# Editing a minibinder against a YjjG-family nucleotidase

The target is a noncanonical pyrimidine nucleotidase of the YjjG family, from Chloroflexota.

Target sequence: MGHPGDWRATGRNPKGGLSALKYTWLLFDADDTLLDFPKAEADALRWALEQSGLPFRPEFFDLYARYNQQVWGEFERGEVTSQELRIKRFRLFFDELGIPADPQAVSPLYLRNLALGADLLPGALDVIEKLKGRCHLALITNGLADVQRPRLARSPLRDSFEKIFISEELGVAKPSPAYFEIVFREIGQPPKSSVLIIGDSLTSDIKGGLDYGIDTCWYNPKRKATDLPVTYQVSHLQELPPLLGC

Starting binder: SRILTDEEIAEEIERLKRAVERGEIRGEDEVDAADEAIHARIKELERAKLAATDDPAERRRVRRRSRKNLVALFRAVIYSVRVLRARAAAQ

Every structure and binding outcome described here is a computational prediction, not a measurement.

## Candidate 1: E28Q

With E28Q, the binder is predicted to bind much more weakly. E28, in its second helix, forms a salt bridge with target R154. Glutamine has a similar shape but no charge, and the variant cannot be placed reliably on the target, which suggests that the charge matters. The starting design remains the parent sequence, the best so far and the basis for the next edit.

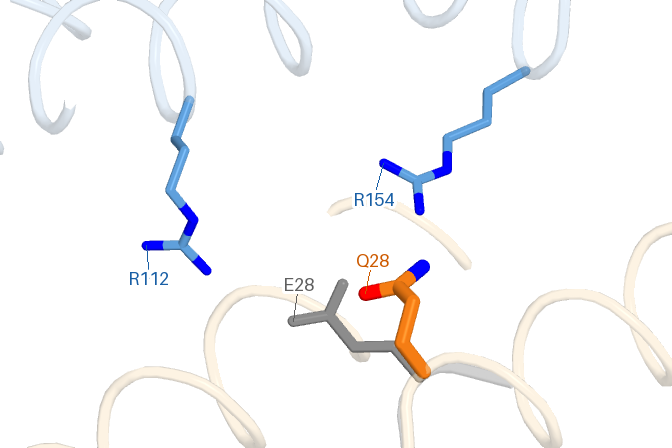
E28Q overlaid on the parent's pose near target R112 and R154, with the old side chain gray, the new one orange and target residues blue. Dashes in these pictures mark polar contacts in a single prediction; the text follows the consensus of the predictions, so the two can differ.

## Candidate 2: D32Y, A57E, V81T and V83I

Together, D32Y, A57E, V81T and V83I are predicted to be severely damaging. In the parent, D32 pairs with target R154 and V81 rests against target L116, while A57 and V83, in the third helix, make no lasting contact. No dependable binding arrangement emerges. Losing the acid or adding a hydroxyl beside leucine could each hurt, but the effects cannot be separated. The set is discarded.

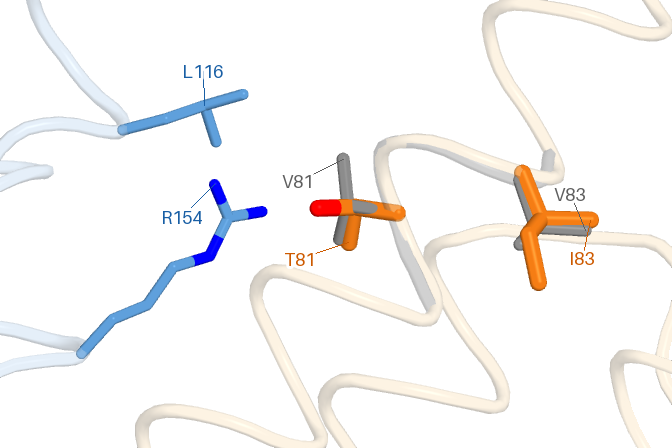
V81T and V83I overlaid on the parent's pose, with target L116 and R154.

## Candidate 3: V81W

V81W alone is predicted to weaken binding sharply. The compact valine of the third helix touches target L116, whereas the tryptophan variant has no well-defined placement. Both residues are hydrophobic, so the likely difficulty is fitting a large indole into this space. Valine stays.

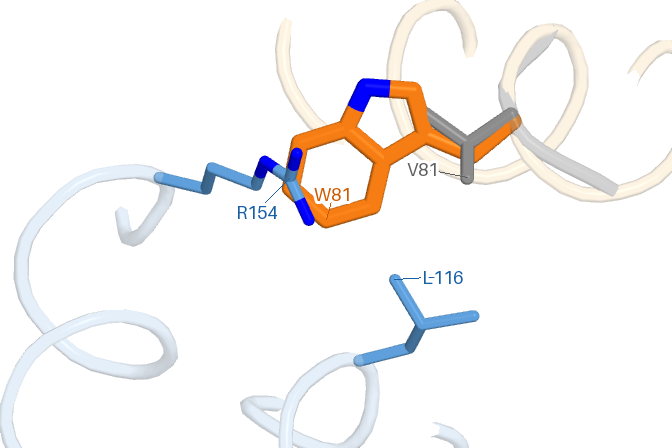
V81W overlaid on the parent's pose beside target L116 and R154.

## Candidate 4: D32L

The D32L variant is predicted to bind far more weakly. Leucine resembles aspartate in its branching but cannot form the salt bridge with target R154, and the complex becomes uncertain. This single edit points to a need for the carboxylate in the second helix, and the parent keeps it.

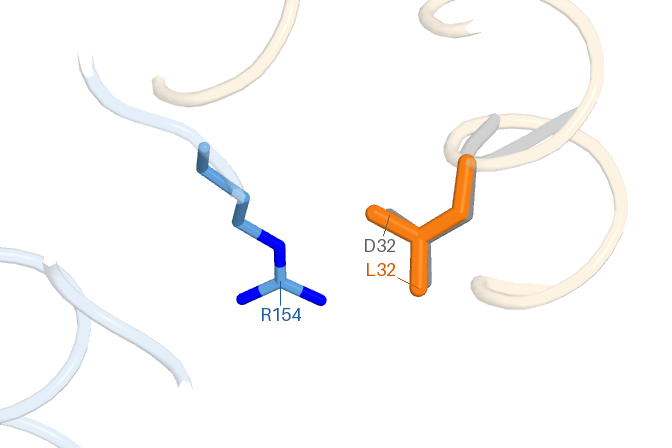
D32L overlaid on the parent's pose next to target R154.

## Candidate 5: D32M

D32M is also predicted to be highly damaging. Methionine is flexible and could in principle lie along the stem of target R154, yet no convincing pose appears. Flexibility apparently cannot make up for the missing charge pair, so D32 is retained.

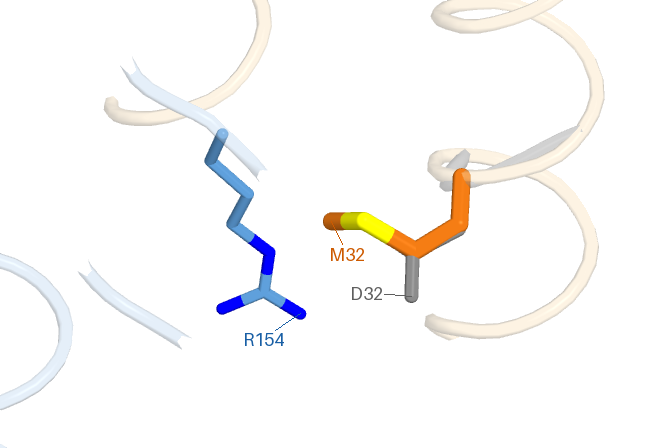
D32M overlaid on the parent's pose, with target R154.

## Candidate 6: D32W, H39Y, V77W and I78T

Much weaker binding is predicted for the combination of D32W, H39Y, V77W and I78T. Besides the D32 salt bridge, it alters H39, which lies against target R158 and hydrogen-bonds to target D159. It also enlarges V77, which only grazes target R154, and makes I78 polar where it meets target L116. The variant's position is unresolved. Losing D32 may be explanation enough, so little is learned about the other edits, and none is kept.

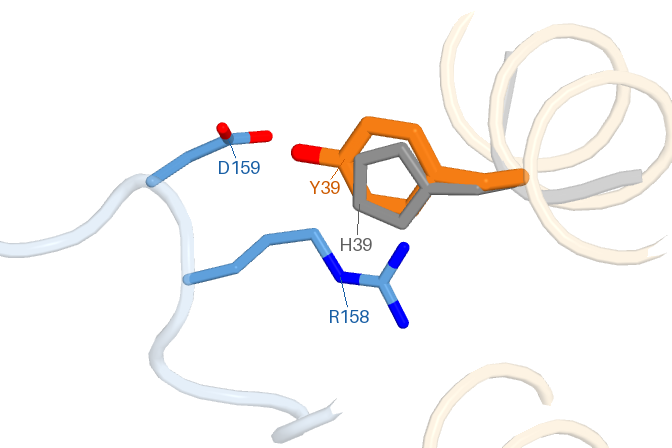
H39Y overlaid on the parent's pose near target R158 and D159.

## Candidate 7: E28A, R67Y, V81G and R85V

A candidate carrying E28A, R67Y, V81G and R85V is predicted to bind far more weakly. The edits remove the E28 bridge to target R154, the R67 bridge to target D126 and the V81 side chain beside target L116. They also replace R85, which hydrogen-bonds to the backbone of target R112, and glycine may destabilize the third helix. No reliable complex results, no single edit can be blamed, and the parent stands.

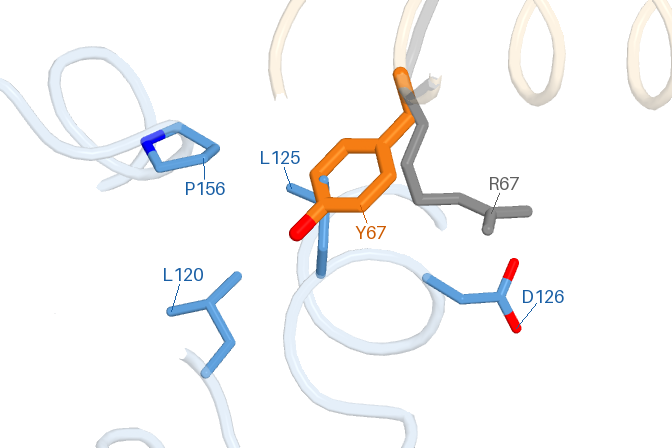
R67Y overlaid on the parent's pose among target L120, L125, D126 and P156.

## Candidate 8: I78Y

I78Y is predicted to be tolerated, with binding about unchanged. The pose, however, is different: I78 contacts target L116, while Y78 lies against target P55, I99 and P100. The similar outcome therefore does not show that tyrosine fits the original site. With no clear gain, the edit is not carried forward.

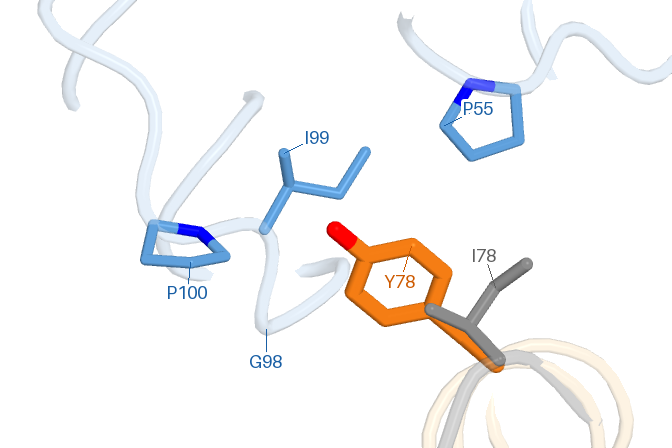
I78Y with the old binder laid onto the new pose, near target P55, G98, I99 and P100.

## Candidate 9: R67I

For R67I, the prediction is a large loss of binding. R67, in the third helix, lies against target L125 and D126 and forms a salt bridge with the latter. Isoleucine offers a nonpolar surface without the reach or the charge, and the binder finds no settled position. Both properties of arginine are plausibly useful here, and it stays.

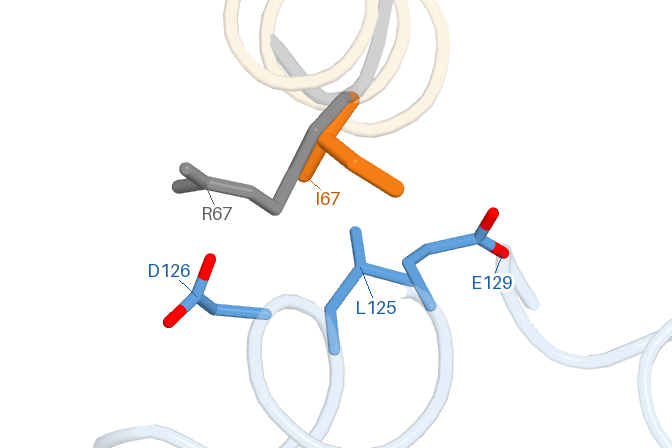
R67I overlaid on the parent's pose, with target L125, D126 and E129.

## Candidate 10: F74W

The F74W variant is predicted to bind more tightly. F74, in the third helix, sits against target loop residues A118, D119 and P156. Tryptophan keeps these contacts and extends to target S155, while binder V71 now touches target P156. The larger ring probably covers this loop surface more fully. The E28 bridge to target R154 disappears, so that particular pairing is not indispensable, despite the result for E28Q. This candidate becomes the parent sequence.

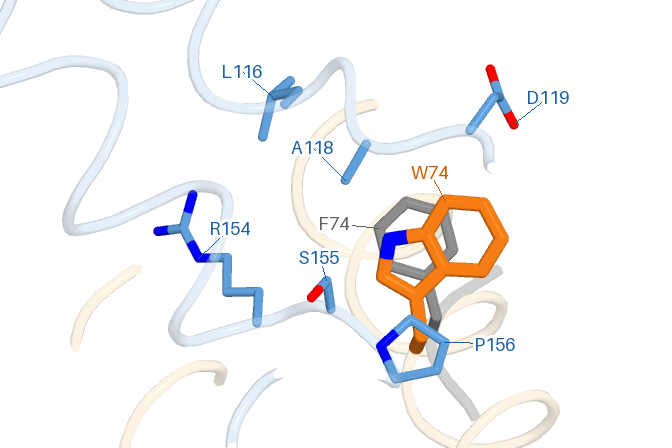
F74W among target L116, A118, D119, R154, S155 and P156.

## Candidate 11: D32F, D35N, K43A and L70I

The set D32F, D35N, K43A and L70I is predicted to be very damaging. In the parent, D32, D35 and K43 form salt bridges with target R154, R158 and D159 respectively, and L70 touches target P156. The variant shifts to another pose, where F32 meets target P55 and R57, I70 only brushes target G98, and N35 and A43 have no consistent partners. The combined loss of charge pairs probably unseats the binder, and the set is rejected.

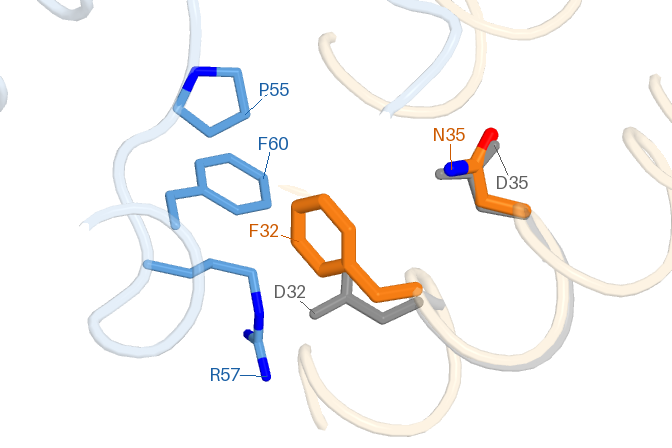
D32F and D35N with the old binder laid onto the new pose, near target P55, R57 and F60.

## Candidate 12: H39M

H39M is predicted to make binding much weaker. Histidine, in the second helix, sets a flat ring against target R158 and hydrogen-bonds to target D159. Methionine supplies neither the ring nor an equivalent hydrogen bond, and its complex is poorly defined. This edit cannot tell us which feature matters more. H39 remains in the parent.

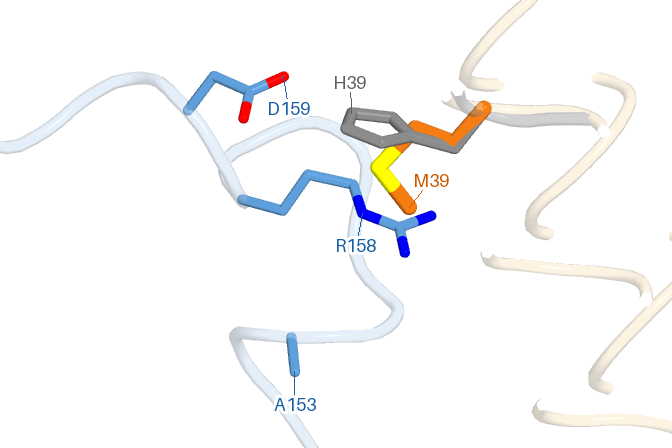
H39M overlaid on the parent's pose, with target A153, R158 and D159.

## Candidate 13: L70E

With L70E, the binder is predicted to bind far more weakly. Glutamate still touches target P156, as leucine does from the third helix, but it brings a negative charge close to target D159. Repulsion and the cost of shielding a carboxylate from water are likely causes. Leucine is kept.

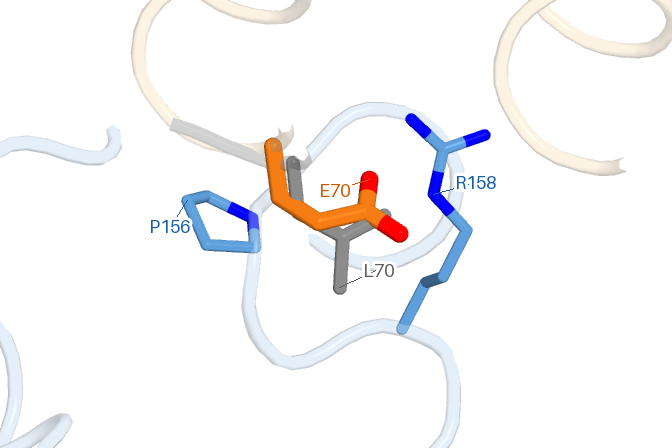
L70E beside target P156 and R158.

## Candidate 14: H39F

H39F is predicted to be advantageous. Phenylalanine gives up the hydrogen bond to target D159 but lies against both R158 and D159. Set beside H39M, this suggests that a flat aromatic face matters more than the hydrogen bond, and such faces often suit arginine.

Elsewhere, E28 regains its bridge to target R154, W74 reaches target L120, and R75 pairs with target D119. Binder K43 is no longer close to the like-charged target K132, and V71 leaves target P156. The parent sequence now carries F74W and H39F.

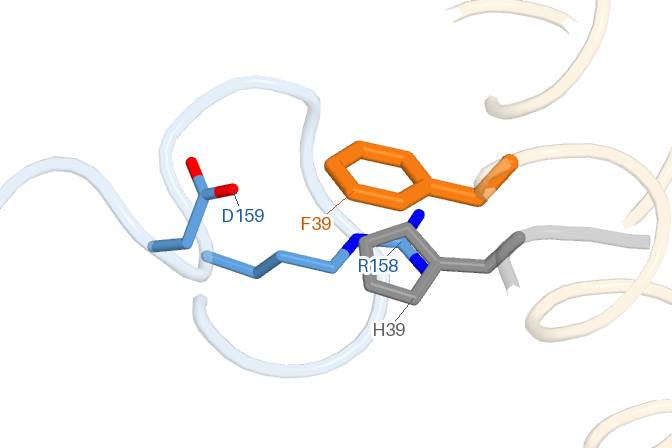
H39F next to target R158 and D159.

## Candidate 15: D35H, E36D, E46R and R85M

Tighter binding is predicted when D35H, E36D, E46R and R85M are made together. H35 trades aspartate's salt bridge with target R158 for contact with R154 and R158 and a hydrogen bond to the R154 backbone. D36 preserves the bridge that E36 makes to target R158. Where E46 has no stable partner, R46 forms a salt bridge with target E129, and K43 also picks up a bridge to target D159.

M85 still touches target R112. It loses the backbone hydrogen bond of R85, but also removes a positive charge from beside target R112 and R154. Better charge matching may explain the gain, although no edit can be credited individually. All four enter the parent sequence.

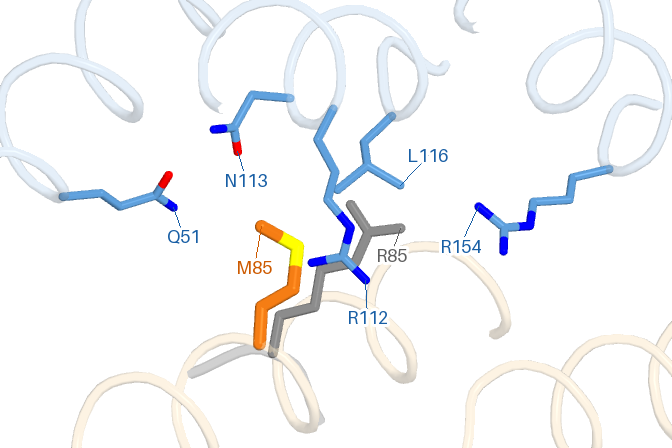
R85M with target Q51, R112, N113, L116 and R154.

## Candidate 16: K43S, R75W, I78D and V81Q

Combining K43S, R75W, I78D and V81Q is predicted to weaken binding greatly. The edits remove the K43 bridge to target D159, along with R75's bridge to target D119 and its hydrogen bond to the target A118 backbone. They also put polar groups in place of the hydrophobic pair facing target L116. No trustworthy pose remains. Any of these changes could contribute, and none is adopted.

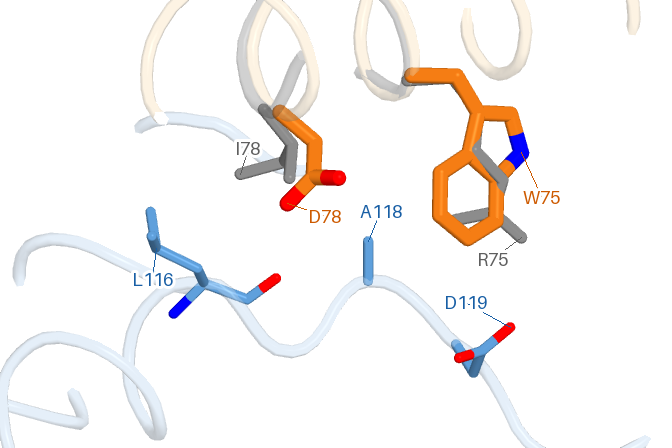
R75W and I78D overlaid on the parent's pose near target L116, A118 and D119.

## Candidate 17: F39A

The F39A variant is predicted to bind much more weakly. Alanine hardly reaches target R158, whereas phenylalanine covers both R158 and D159. The hydrogen bonds from H35 and R75 to the backbones of target R154 and A118 also vanish, suggesting that the ring helps seat both helices. F39 stays.

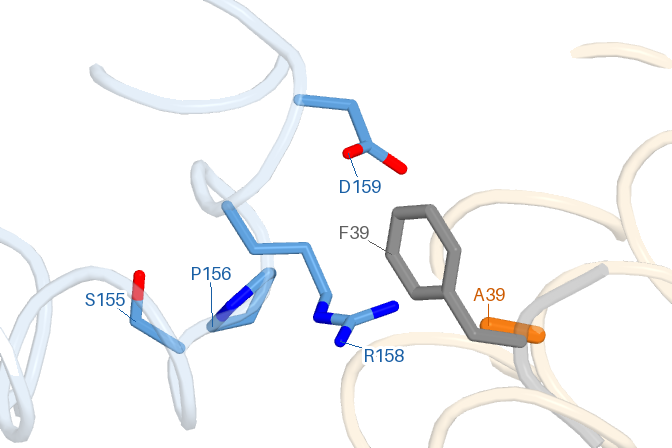
F39A with target S155, P156, R158 and D159.

## The final design

The best design is candidate 15, which differs from the start by D35H, E36D, H39F, E46R, F74W and R85M. It is predicted to bind much more tightly than the starting binder, and its interface is modelled with confidence.

Final sequence: SRILTDEEIAEEIERLKRAVERGEIRGEDEVDAAHDAIFARIKELRRAKLAATDDPAERRRVRRRSRKNLVALWRAVIYSVRVLMARAAAQ

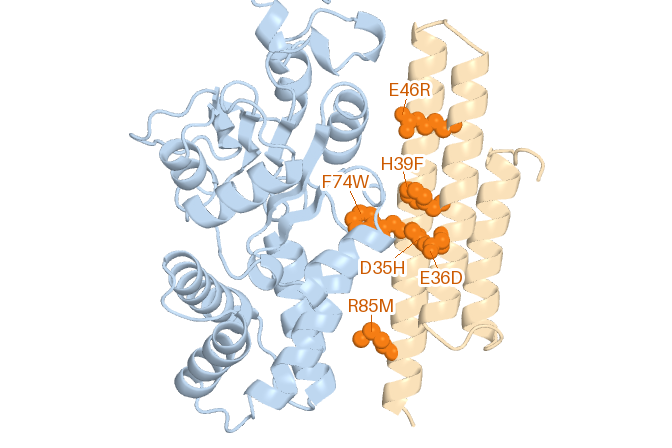
The final complex, with the target pale blue, the binder pale orange and the side chains that differ from the start as orange spheres.

## What this target wants from a binder

The predictions favor aromatic residues at two binder positions, each supported by a single edit: tryptophan at 74, against the target loops around A118 and P156, and phenylalanine at 39, against target R158 and D159. Nearby, they favor leucine at 70 beside target P156 and the modest hydrophobic side chains I78 and V81 beside target L116.

Around these contacts, the models favor complementary charge. Binder E28 and D32 face target R154, and R67 pairs with target D126 and E129. Binder D36, K43 and R75 pair with target R158, D159 and D119, though none is tested alone. H35, R46 and M85 are favored only as part of a group with D36.

The predictions argue against removing the charge at 28, 32 or 67, giving up the ring at 39, introducing an acid at 70, or putting a side chain as bulky as tryptophan at 81.